Designing a minibinder against a Streptomyces STAS domain protein

Our target is a STAS domain-containing protein from Streptomyces. The site is mostly a patch of beta sheet, including an edge strand and part of a neighboring helix.

Here is the target sequence, which may be one domain of the protein: MAFDISLGINGSTTVVRLEGELNDREVQSLRRVVDQAVAQGPRRLVVDVHALDALVPAGLRCLAFAQQHLPATSHIVIEGASPVLHDRLRLAGLDRSMTIVVRDEQLVGV

And here is our starting binder, 88 residues long: MRYVAKVRTTDYKEAVKLMAPNLEYMLSPEDAELFRKALSKVSPDDPDAVLNVIISIMAERGMSGFVVYKASKKGVVQIAEIEIEYLN

In silico complex, binder last:
Amino acid sequence: MAFDISLGINGSTTVVRLEGELNDREVQSLRRVVDQAVAQGPRRLVVDVHALDALVPAGLRCLAFAQQHLPATSHIVIEGASPVLHDRLRLAGLDRSMTIVVRDEQLVGV
Amino acid sequence: MRYVAKVRTTDYKEAVKLMAPNLEYMLSPEDAELFRKALSKVSPDDPDAVLNVIISIMAERGMSGFVVYKASKKGVVQIAEIEIEYLN
């Protein structure tokens, strides 16, 4: 499965876009992107997951790392979460500090 | 209108493909809708047209810099950069 991770930076906003299946082989790449995103010190970090098909537990821990290393005044938004990803983020307690926007069910299917 | 835009990339098609969706999250909801509408009027296979839409909305909002990176096995590599210098 192909995967892509991109990082966009403008001012105090940083966007991390995840596409495809992010398995254990890709976790190191995600960690590097997250490290760079945190180093920007953004006031707003968007993680765009509209095209993300799968995320292994280690990938979820990378997202938790971003929460732990940004100040409380920074907003982390997860855009386009599948219902499964939303449930996993909620079970990990990350929905308390992140804004999670679930993707349109009609476009993803059940 | 009173600006100079510098674009650095080796692949304009890849650049606009990565930049367009990232830019949406950097705009207000109202401006993101205007951006989507402007994009719908140009061919997605015409990178110069897409880039002009990107630069136009950035200039309208006074944005100065926009950098996109992509992850690779060797690290995080810069794919594209737009810098806008505003003239007096």
């Amino acid at each position: 499965m192909a995967f892509d991770i991109s990082l966009g930076i403008n001012g105090s906003t940083t966007v991390v876009r995840l596409e495809g299946e992010l398995n254990d082989r890709e976790v190191q790449s995600l960690r590097r992107v997250v490290d760079q995103a945190v180093a920007q010190g953004p006031r707003r970090l968007v993680v765009d997951v509209h095209a993300l098909d799968a995320l292994v537990p280690a990938g979820l821990r990378c997202l938790a790392f971003a929460q732990q290393h940004l100040p409380a005044t920074s907003h982390i938004v997860i855009e386009g979460a599948s219902p499964v990803l939303h449930d996993r983020l909620r079970l990990a307690g990350l929905d308390r500090s992140m804004t999670i926007v679930v993707r349109d069910e009609q476009l993803v299917g059940v | 209108m009173r600006y100079v835009a510098k674009v650095r990339t080796t692949d304009y098609k890849e650049a606009v493909k990565l930049m367009a969706p990232n830019l949406e999250y950097m705009l207000s909801p109202e401006d993101a809708e205007l951006f989507r509408k402007a994009l719908s009027k140009v061919s997605p296979d015409d990178p110069d047209a897409v880039l002009n839409v990107i630069i136009s909305i950035m200039a309208e909002r006074g944005m100065s810099g926009f950098v996109v990176y992509k992850a690779s096995k060797k690290g995080v590599v810069q794919i594209a950069e737009i810098e806008i210098e505003y003239l007096n």

The binder's second strand lies along the target's edge strand, with binder V67, Y69 and A71 making backbone hydrogen bonds to target I9, L7 and I5. Its first helix rests on the face of the sheet, around target V15.

We will follow a ranked series of variants, comparing each with the best design so far, which we call the baseline. All the structures and outcomes come from computation, with nothing measured by experiment.

Round one is F66L, in the binder's second strand, where the phenylalanine only grazes target G8, I9 and N10. The variant is predicted to bind less strongly than the baseline, so we keep the starting design. Leucine still brushes target I9 and N10, and such light contacts do not explain the loss.

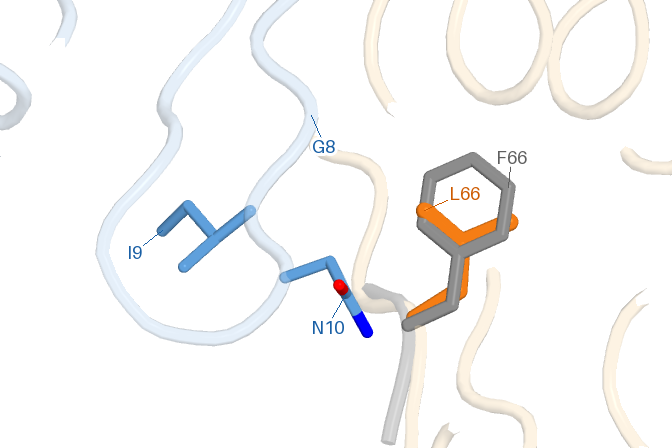
Binder F66L, with the old side chain in gray, the new one in orange, and target G8, I9 and N10 in blue. The close-ups each come from a single predicted structure, whose polar contacts are dashed; the text follows the consensus of the predictions, so the two can differ.

Round two pairs Y69R with V76P. The tyrosine lies against target L7 and I9, and the third-strand valine against target R32 and V33. Here the pair sharply lowers predicted binding. No reliable complex emerges. A charge beside hydrophobic residues or a proline in a strand could each be responsible.

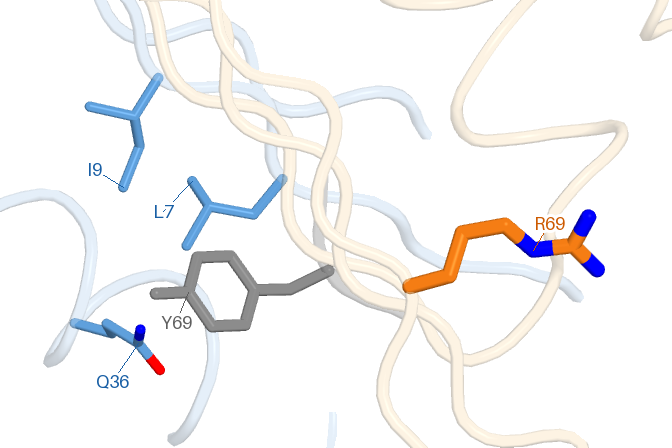
Binder Y69R, overlaid on the earlier pose, with target L7, I9 and Q36.

Round three is S72W, at a loop serine that lightly touches target S29 and R32. In this mutant, modelled binding is greatly diminished. The binder cannot be placed with confidence, perhaps because the loop cannot accommodate so large a ring.

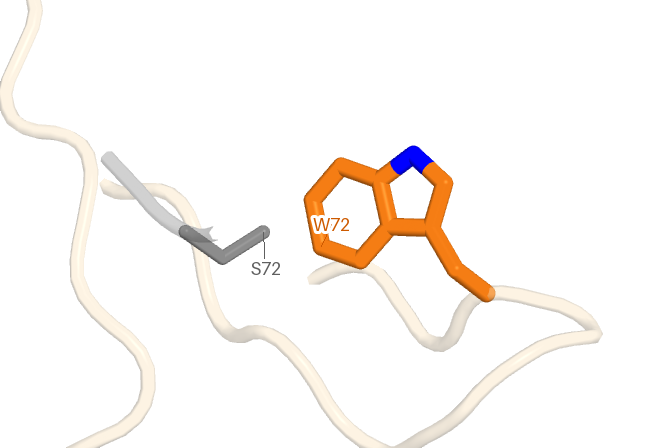
Binder S72W, overlaid on the earlier pose, with no target residue near enough to draw.

Round four combines M26F and S56R. The methionine, in the first helix, rests on target G8, I9, N10, T13 and V15, while the serine, in the third helix, has no lasting target contact. Applied to the baseline, the pair strongly favors predicted binding, and we carry both forward. Binder F26 covers target I9, N10, T13 and V15, and R56 finds no steady partner. Binder P21 eases off target R17, and binder Y25 loses a hydrogen bond to target H50. A rigid ring plausibly suits this patch better than a flexible chain, though this round cannot separate the two substitutions.

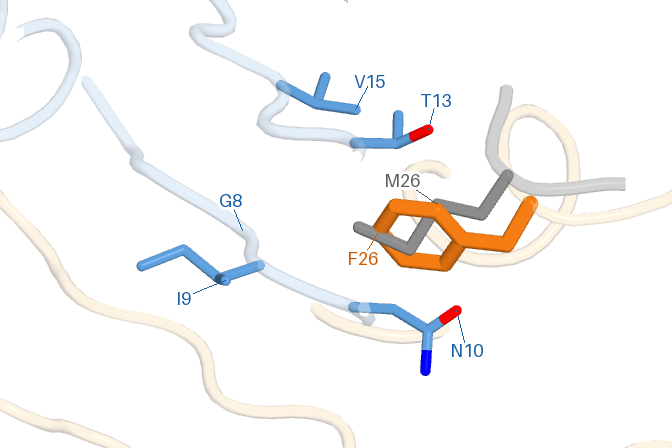
Binder M26F with target G8, I9, N10, T13 and V15.

Round five, F26Y, adds a hydroxyl to that ring on target I9, N10, T13 and V15. The substitution greatly weakens computed binding. Tyrosine makes a hydrogen bond to the backbone of target G8 but stops packing against I9. The new bond probably does not repay the cost of burying a polar group.

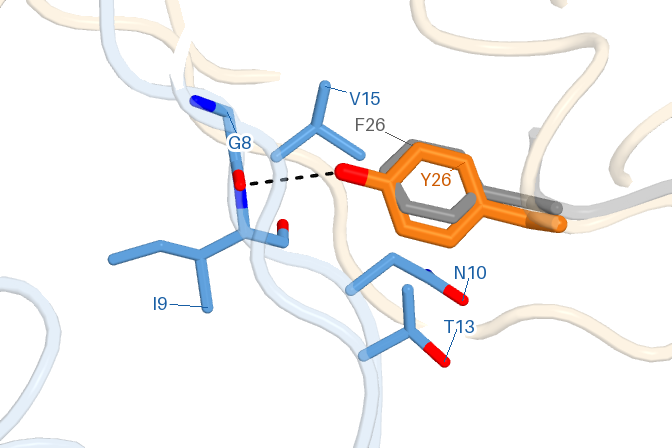
Binder F26Y with target G8, I9, N10, T13 and V15.

Round six returns methionine to the same patch with F26M and adds V67I, at a valine that pairs with and leans on target I9. We expect this variant to bind far less strongly than the baseline. It has no dependable docked arrangement. Since the starting design did dock with methionine, the bulkier isoleucine may contribute.

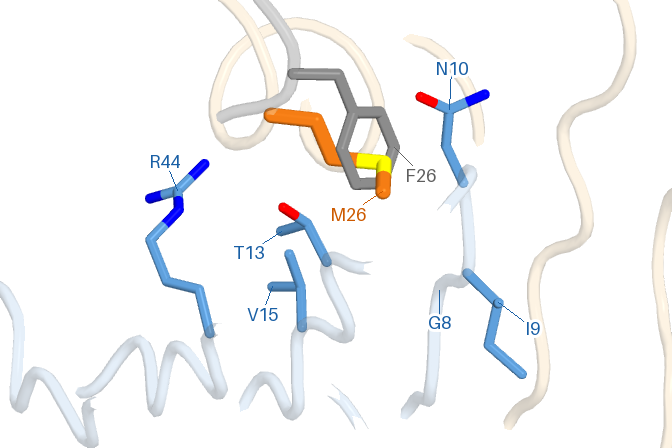
Binder F26M, overlaid on the earlier pose, with target G8, I9, N10, T13, V15 and R44.

Round seven is A71E, at a strand alanine that meets target I5 through both backbone and side chain. Here the substitution lowers predicted binding by a wide margin. Glutamate keeps those contacts, reaches target V33, hydrogen bonds to S29 and forms a salt bridge with R32. However, binder N22 and V67 lose their packing on target V15 and I9. Fitting in a long, charged side chain seems to disturb the rest of the interface.

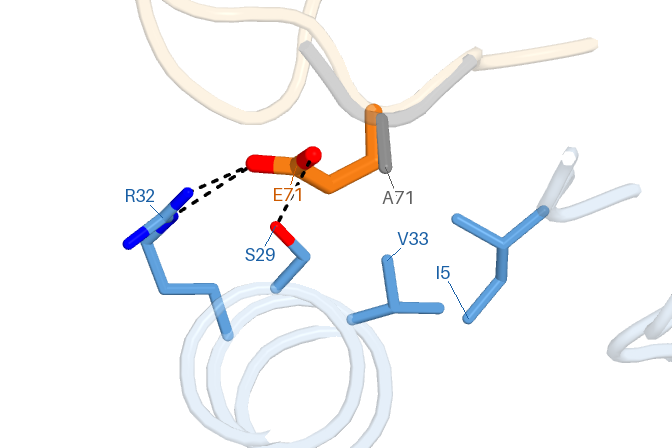
Binder A71E with target I5, S29, R32 and V33.

Round eight makes Y25A and Y69T. Binder Y25, in the first helix, lies across target V15, V46, D48 and E79, with hydrogen bonds to D48 and, through its backbone, R44. Binder Y69 covers target L7 and I9. The mutant's computed binding is much diminished. The binder sits differently, with A25 against target R17 and T69 paired with target I5. Removing both rings likely takes away packing that sets its position.

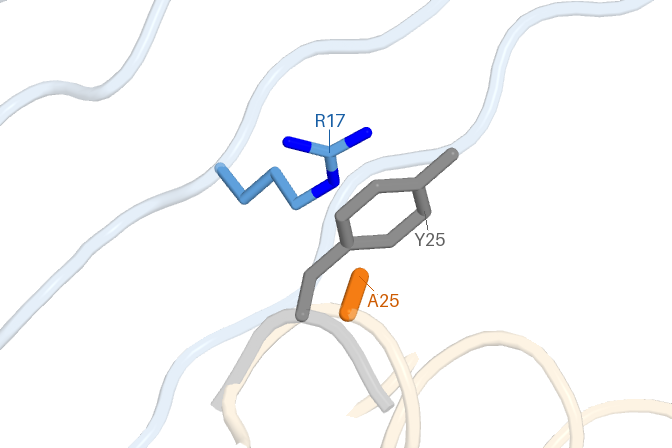
Binder Y25A with target R17, the old binder overlaid on the new pose.

Round nine makes Y69I and A71E, at the strand positions facing target L7, I9 and I5. Applied to the baseline, they heavily disfavor modelled binding, and no convincing complex forms. The glutamate was already costly alone, so we learn little about the isoleucine.

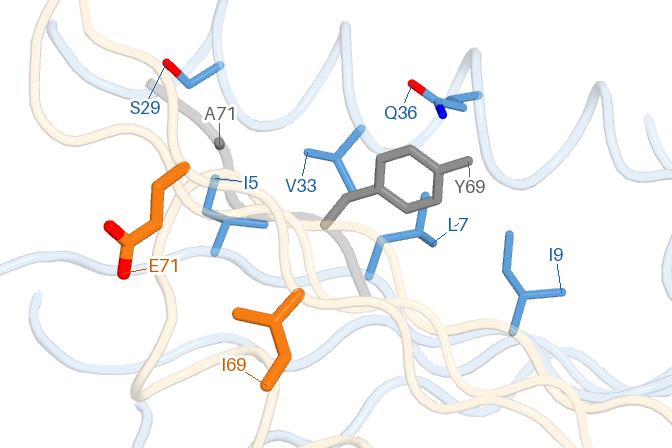
Binder Y69I and A71E, overlaid on the earlier pose, with target I5, L7, I9, S29, V33 and Q36.

Round ten is F26L, again at the ring covering target I9, N10, T13 and V15. It severely weakens predicted binding. The binder shifts, and leucine packs only against target V15. Hydrophobic character alone is apparently not enough, and the broad, flat shape of phenylalanine seems to matter.

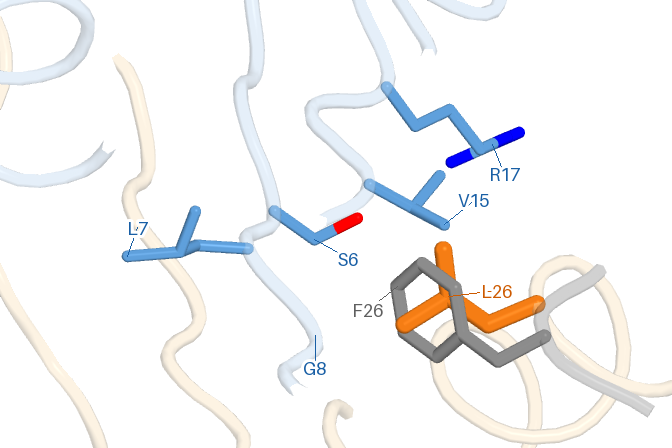
Binder F26L with target S6, L7, G8, V15 and R17, the old binder overlaid on the new pose.

Round eleven introduces Y25R, at the tyrosine beside target D48 and E79, and V67K, at the valine on target I9. The variant is computed to bind much less strongly than the baseline. Arginine forms salt bridges with both acids and a hydrogen bond to target H50, but gives up target V46 and R44. Lysine keeps the backbone bond to target I9 without the packing. The new charge pairs may be too little to replace the lost fit.

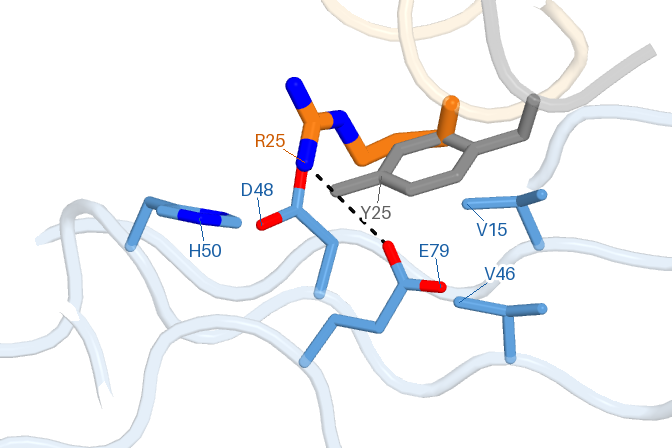
Binder Y25R with target V15, V46, D48, H50 and E79.

Round twelve, Y25M with F26L, replaces both helix rings around target V15. Here predicted binding falls steeply. Methionine lies against target R17, leucine holds only target V15, and packing is lost at binder N22, V67 and V76. F26L alone caused a large loss, so it could account for much of this one.

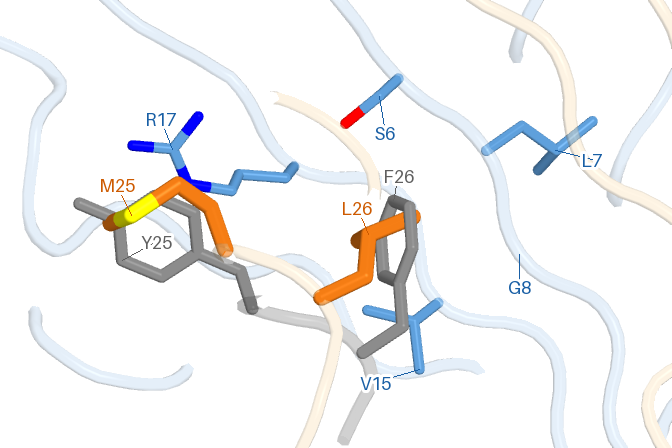
Binder Y25M and F26L with target S6, L7, G8, V15 and R17, the old binder overlaid on the new pose.

Round thirteen joins L18F, at a first-helix leucine just reaching target S6, with V67A, opposite target I9. Modelled binding is greatly diminished in this mutant, and its placement is uncertain. Crowding by the ring or lost valine packing might explain it, but we cannot tell which.

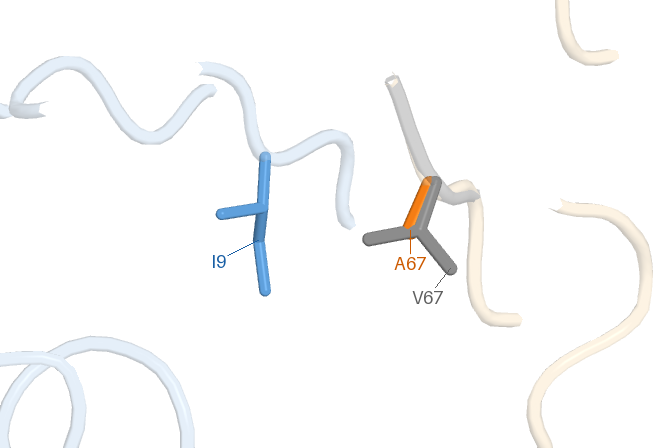
Binder V67A with target I9.

Round fourteen makes G65F and V68H. The loop glycine has a backbone hydrogen bond to target N10, and the strand valine skims target L7 and G8. Applied to the baseline, the pair strongly disfavors computed binding. We have no trustworthy complex to inspect, though either substitution could distort this end of the binder's pairing strand.

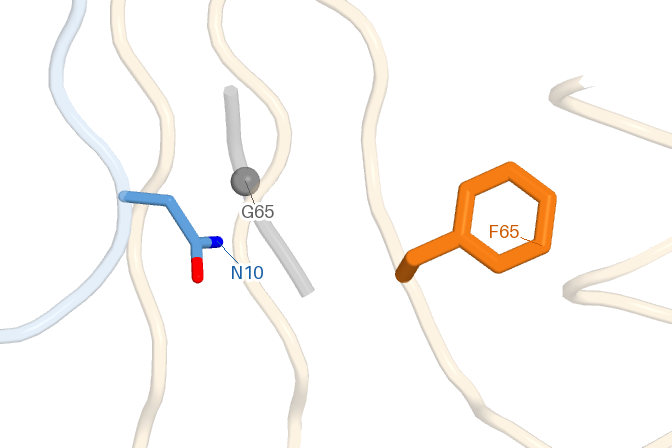
Binder G65F, overlaid on the earlier pose, with target N10.

Round fifteen is P21L, at a first-helix proline that hardly reaches target R17. The substitution improves predicted binding and joins the baseline. Leucine settles against that arginine, and binder L18, F26 and F66 gain packing on target S6, G8 and N10, respectively. Leucine probably suits the arginine's hydrocarbon stem, and removing proline may also help the helix seat itself.

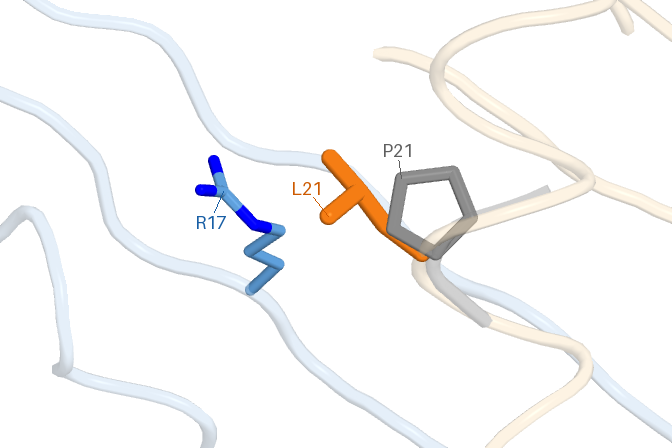
Binder P21L with target R17.

Round sixteen combines Y25R, at the ring spanning target V15, V46, D48 and E79, with V68I, at the valine skimming target L7 and G8. The variant is expected to bind less strongly than the new baseline. Arginine again forms salt bridges with both target acids, isoleucine makes only glancing contact, and binder L18 loses its packing on target S6. Charge pairing again seems an incomplete replacement for the ring, although arginine has come with a second substitution both times.

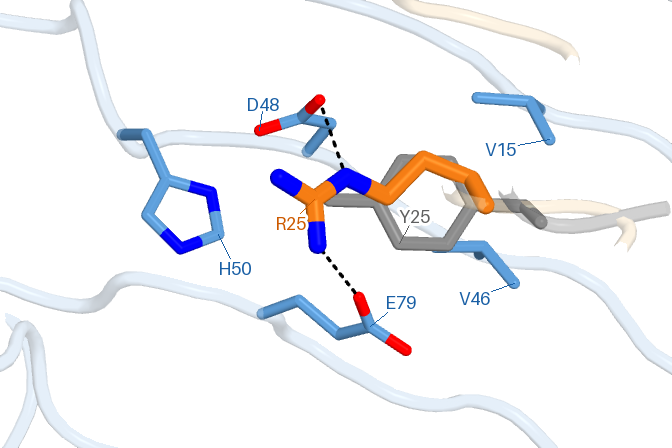
Binder Y25R with target V15, V46, D48, H50 and E79.

Round seventeen tests Y25M alone, at the same tyrosine with its hydrogen bonds to target R44 and D48. It weakens modelled binding. Methionine still covers target V15, V46, D48 and E79 but makes neither bond. Binder N22 and M63 gain contacts, while F66, V67 and K70 lose some packing. This suggests that tyrosine's value lies in combining a ring with hydrogen bonding.

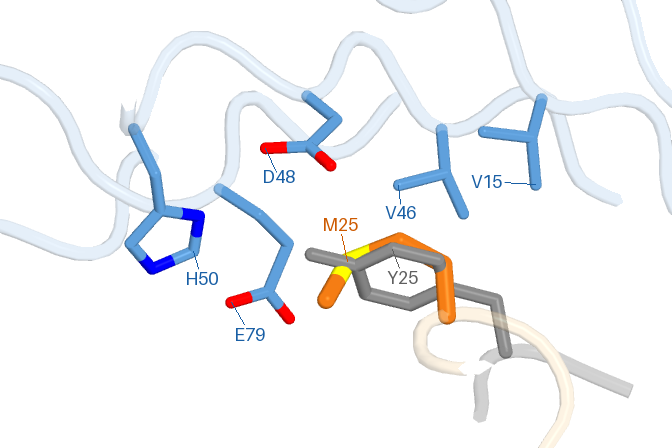
Binder Y25M with target V15, V46, D48, H50 and E79.

Round eighteen pairs K17R with V67P. The lysine, in the first helix, only just reaches target E19, and the valine bonds to and rests on target I9. Here the pair raises predicted binding, and both enter the baseline. Binder R17 forms a salt bridge with target E19, while binder L21 and N22 gain hydrogen bonds to the target's own R17. There are costs: proline gives up the backbone bond to target I9, binder G65 loses its bond to target N10, and binder E14 approaches the like-charged target E19. The gains along the helix presumably outweigh these, but neither substitution can take sole credit.

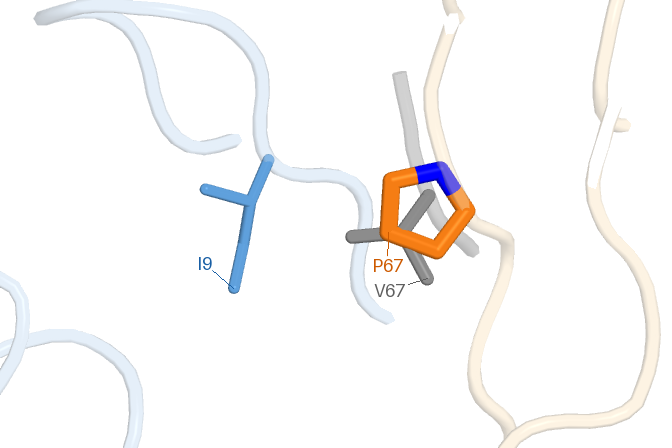
Binder V67P with target I9.

Round nineteen is R17T, at the binder arginine paired with target E19. The mutant's predicted binding is greatly diminished, so arginine stays. Threonine has no lasting target contact, and binder N22 loses its hydrogen bond to target R17. Although binder E14 is no longer close to target E19, that relief does not compensate, which suggests that a long, positive side chain matters here.

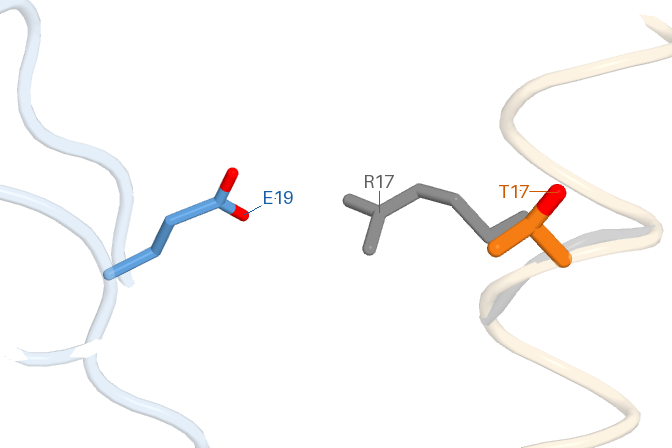
Binder R17T with target E19.

The best design overall is therefore the one from round eighteen. It carries K17R, P21L, M26F, S56R and V67P, and is predicted to bind far more strongly than the start, with a confidently modelled interface.

Here is its sequence: MRYVAKVRTTDYKEAVRLMALNLEYFLSPEDAELFRKALSKVSPDDPDAVLNVIIRIMAERGMSGFPVYKASKKGVVQIAEIEIEYLN

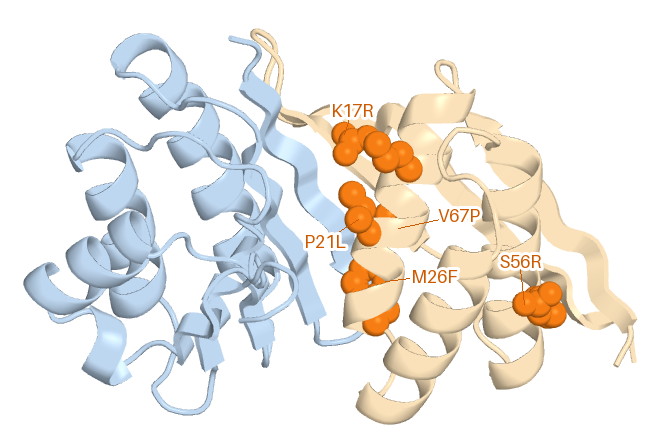
The whole final complex, with the target in pale blue, the binder in pale orange, and side chains that differ from the start as orange spheres.

So what does this target want from a binder? On the face of the sheet, the predictions favor a helix with two aromatic anchors: phenylalanine at binder position 26, over target G8, I9, N10, T13 and V15, and tyrosine at 25, lying on target V15 and V46 and hydrogen bonding to D48. On the same helix they favor leucine at 21 against target R17, and arginine at 17 reaching target E19.

Along the sheet's edge, they favor keeping the backbone pairing to target L7 and I5, with tyrosine at binder position 69 and a small alanine at 71. Binder K70, paired with target D4, and V76, against target V33 and Q36, complete that side. Proline at 67 and arginine at 56 are compatible with this interface, but neither was tested alone.

The predictions argue against replacing either aromatic anchor, even with a close relative, and against threonine at binder position 17, leucine at 66, glutamate at 71 or tryptophan at 72. They also suggest judging each new hydrogen bond or salt bridge by what it displaces, since several variants gained one, lost packing, and ranked lower.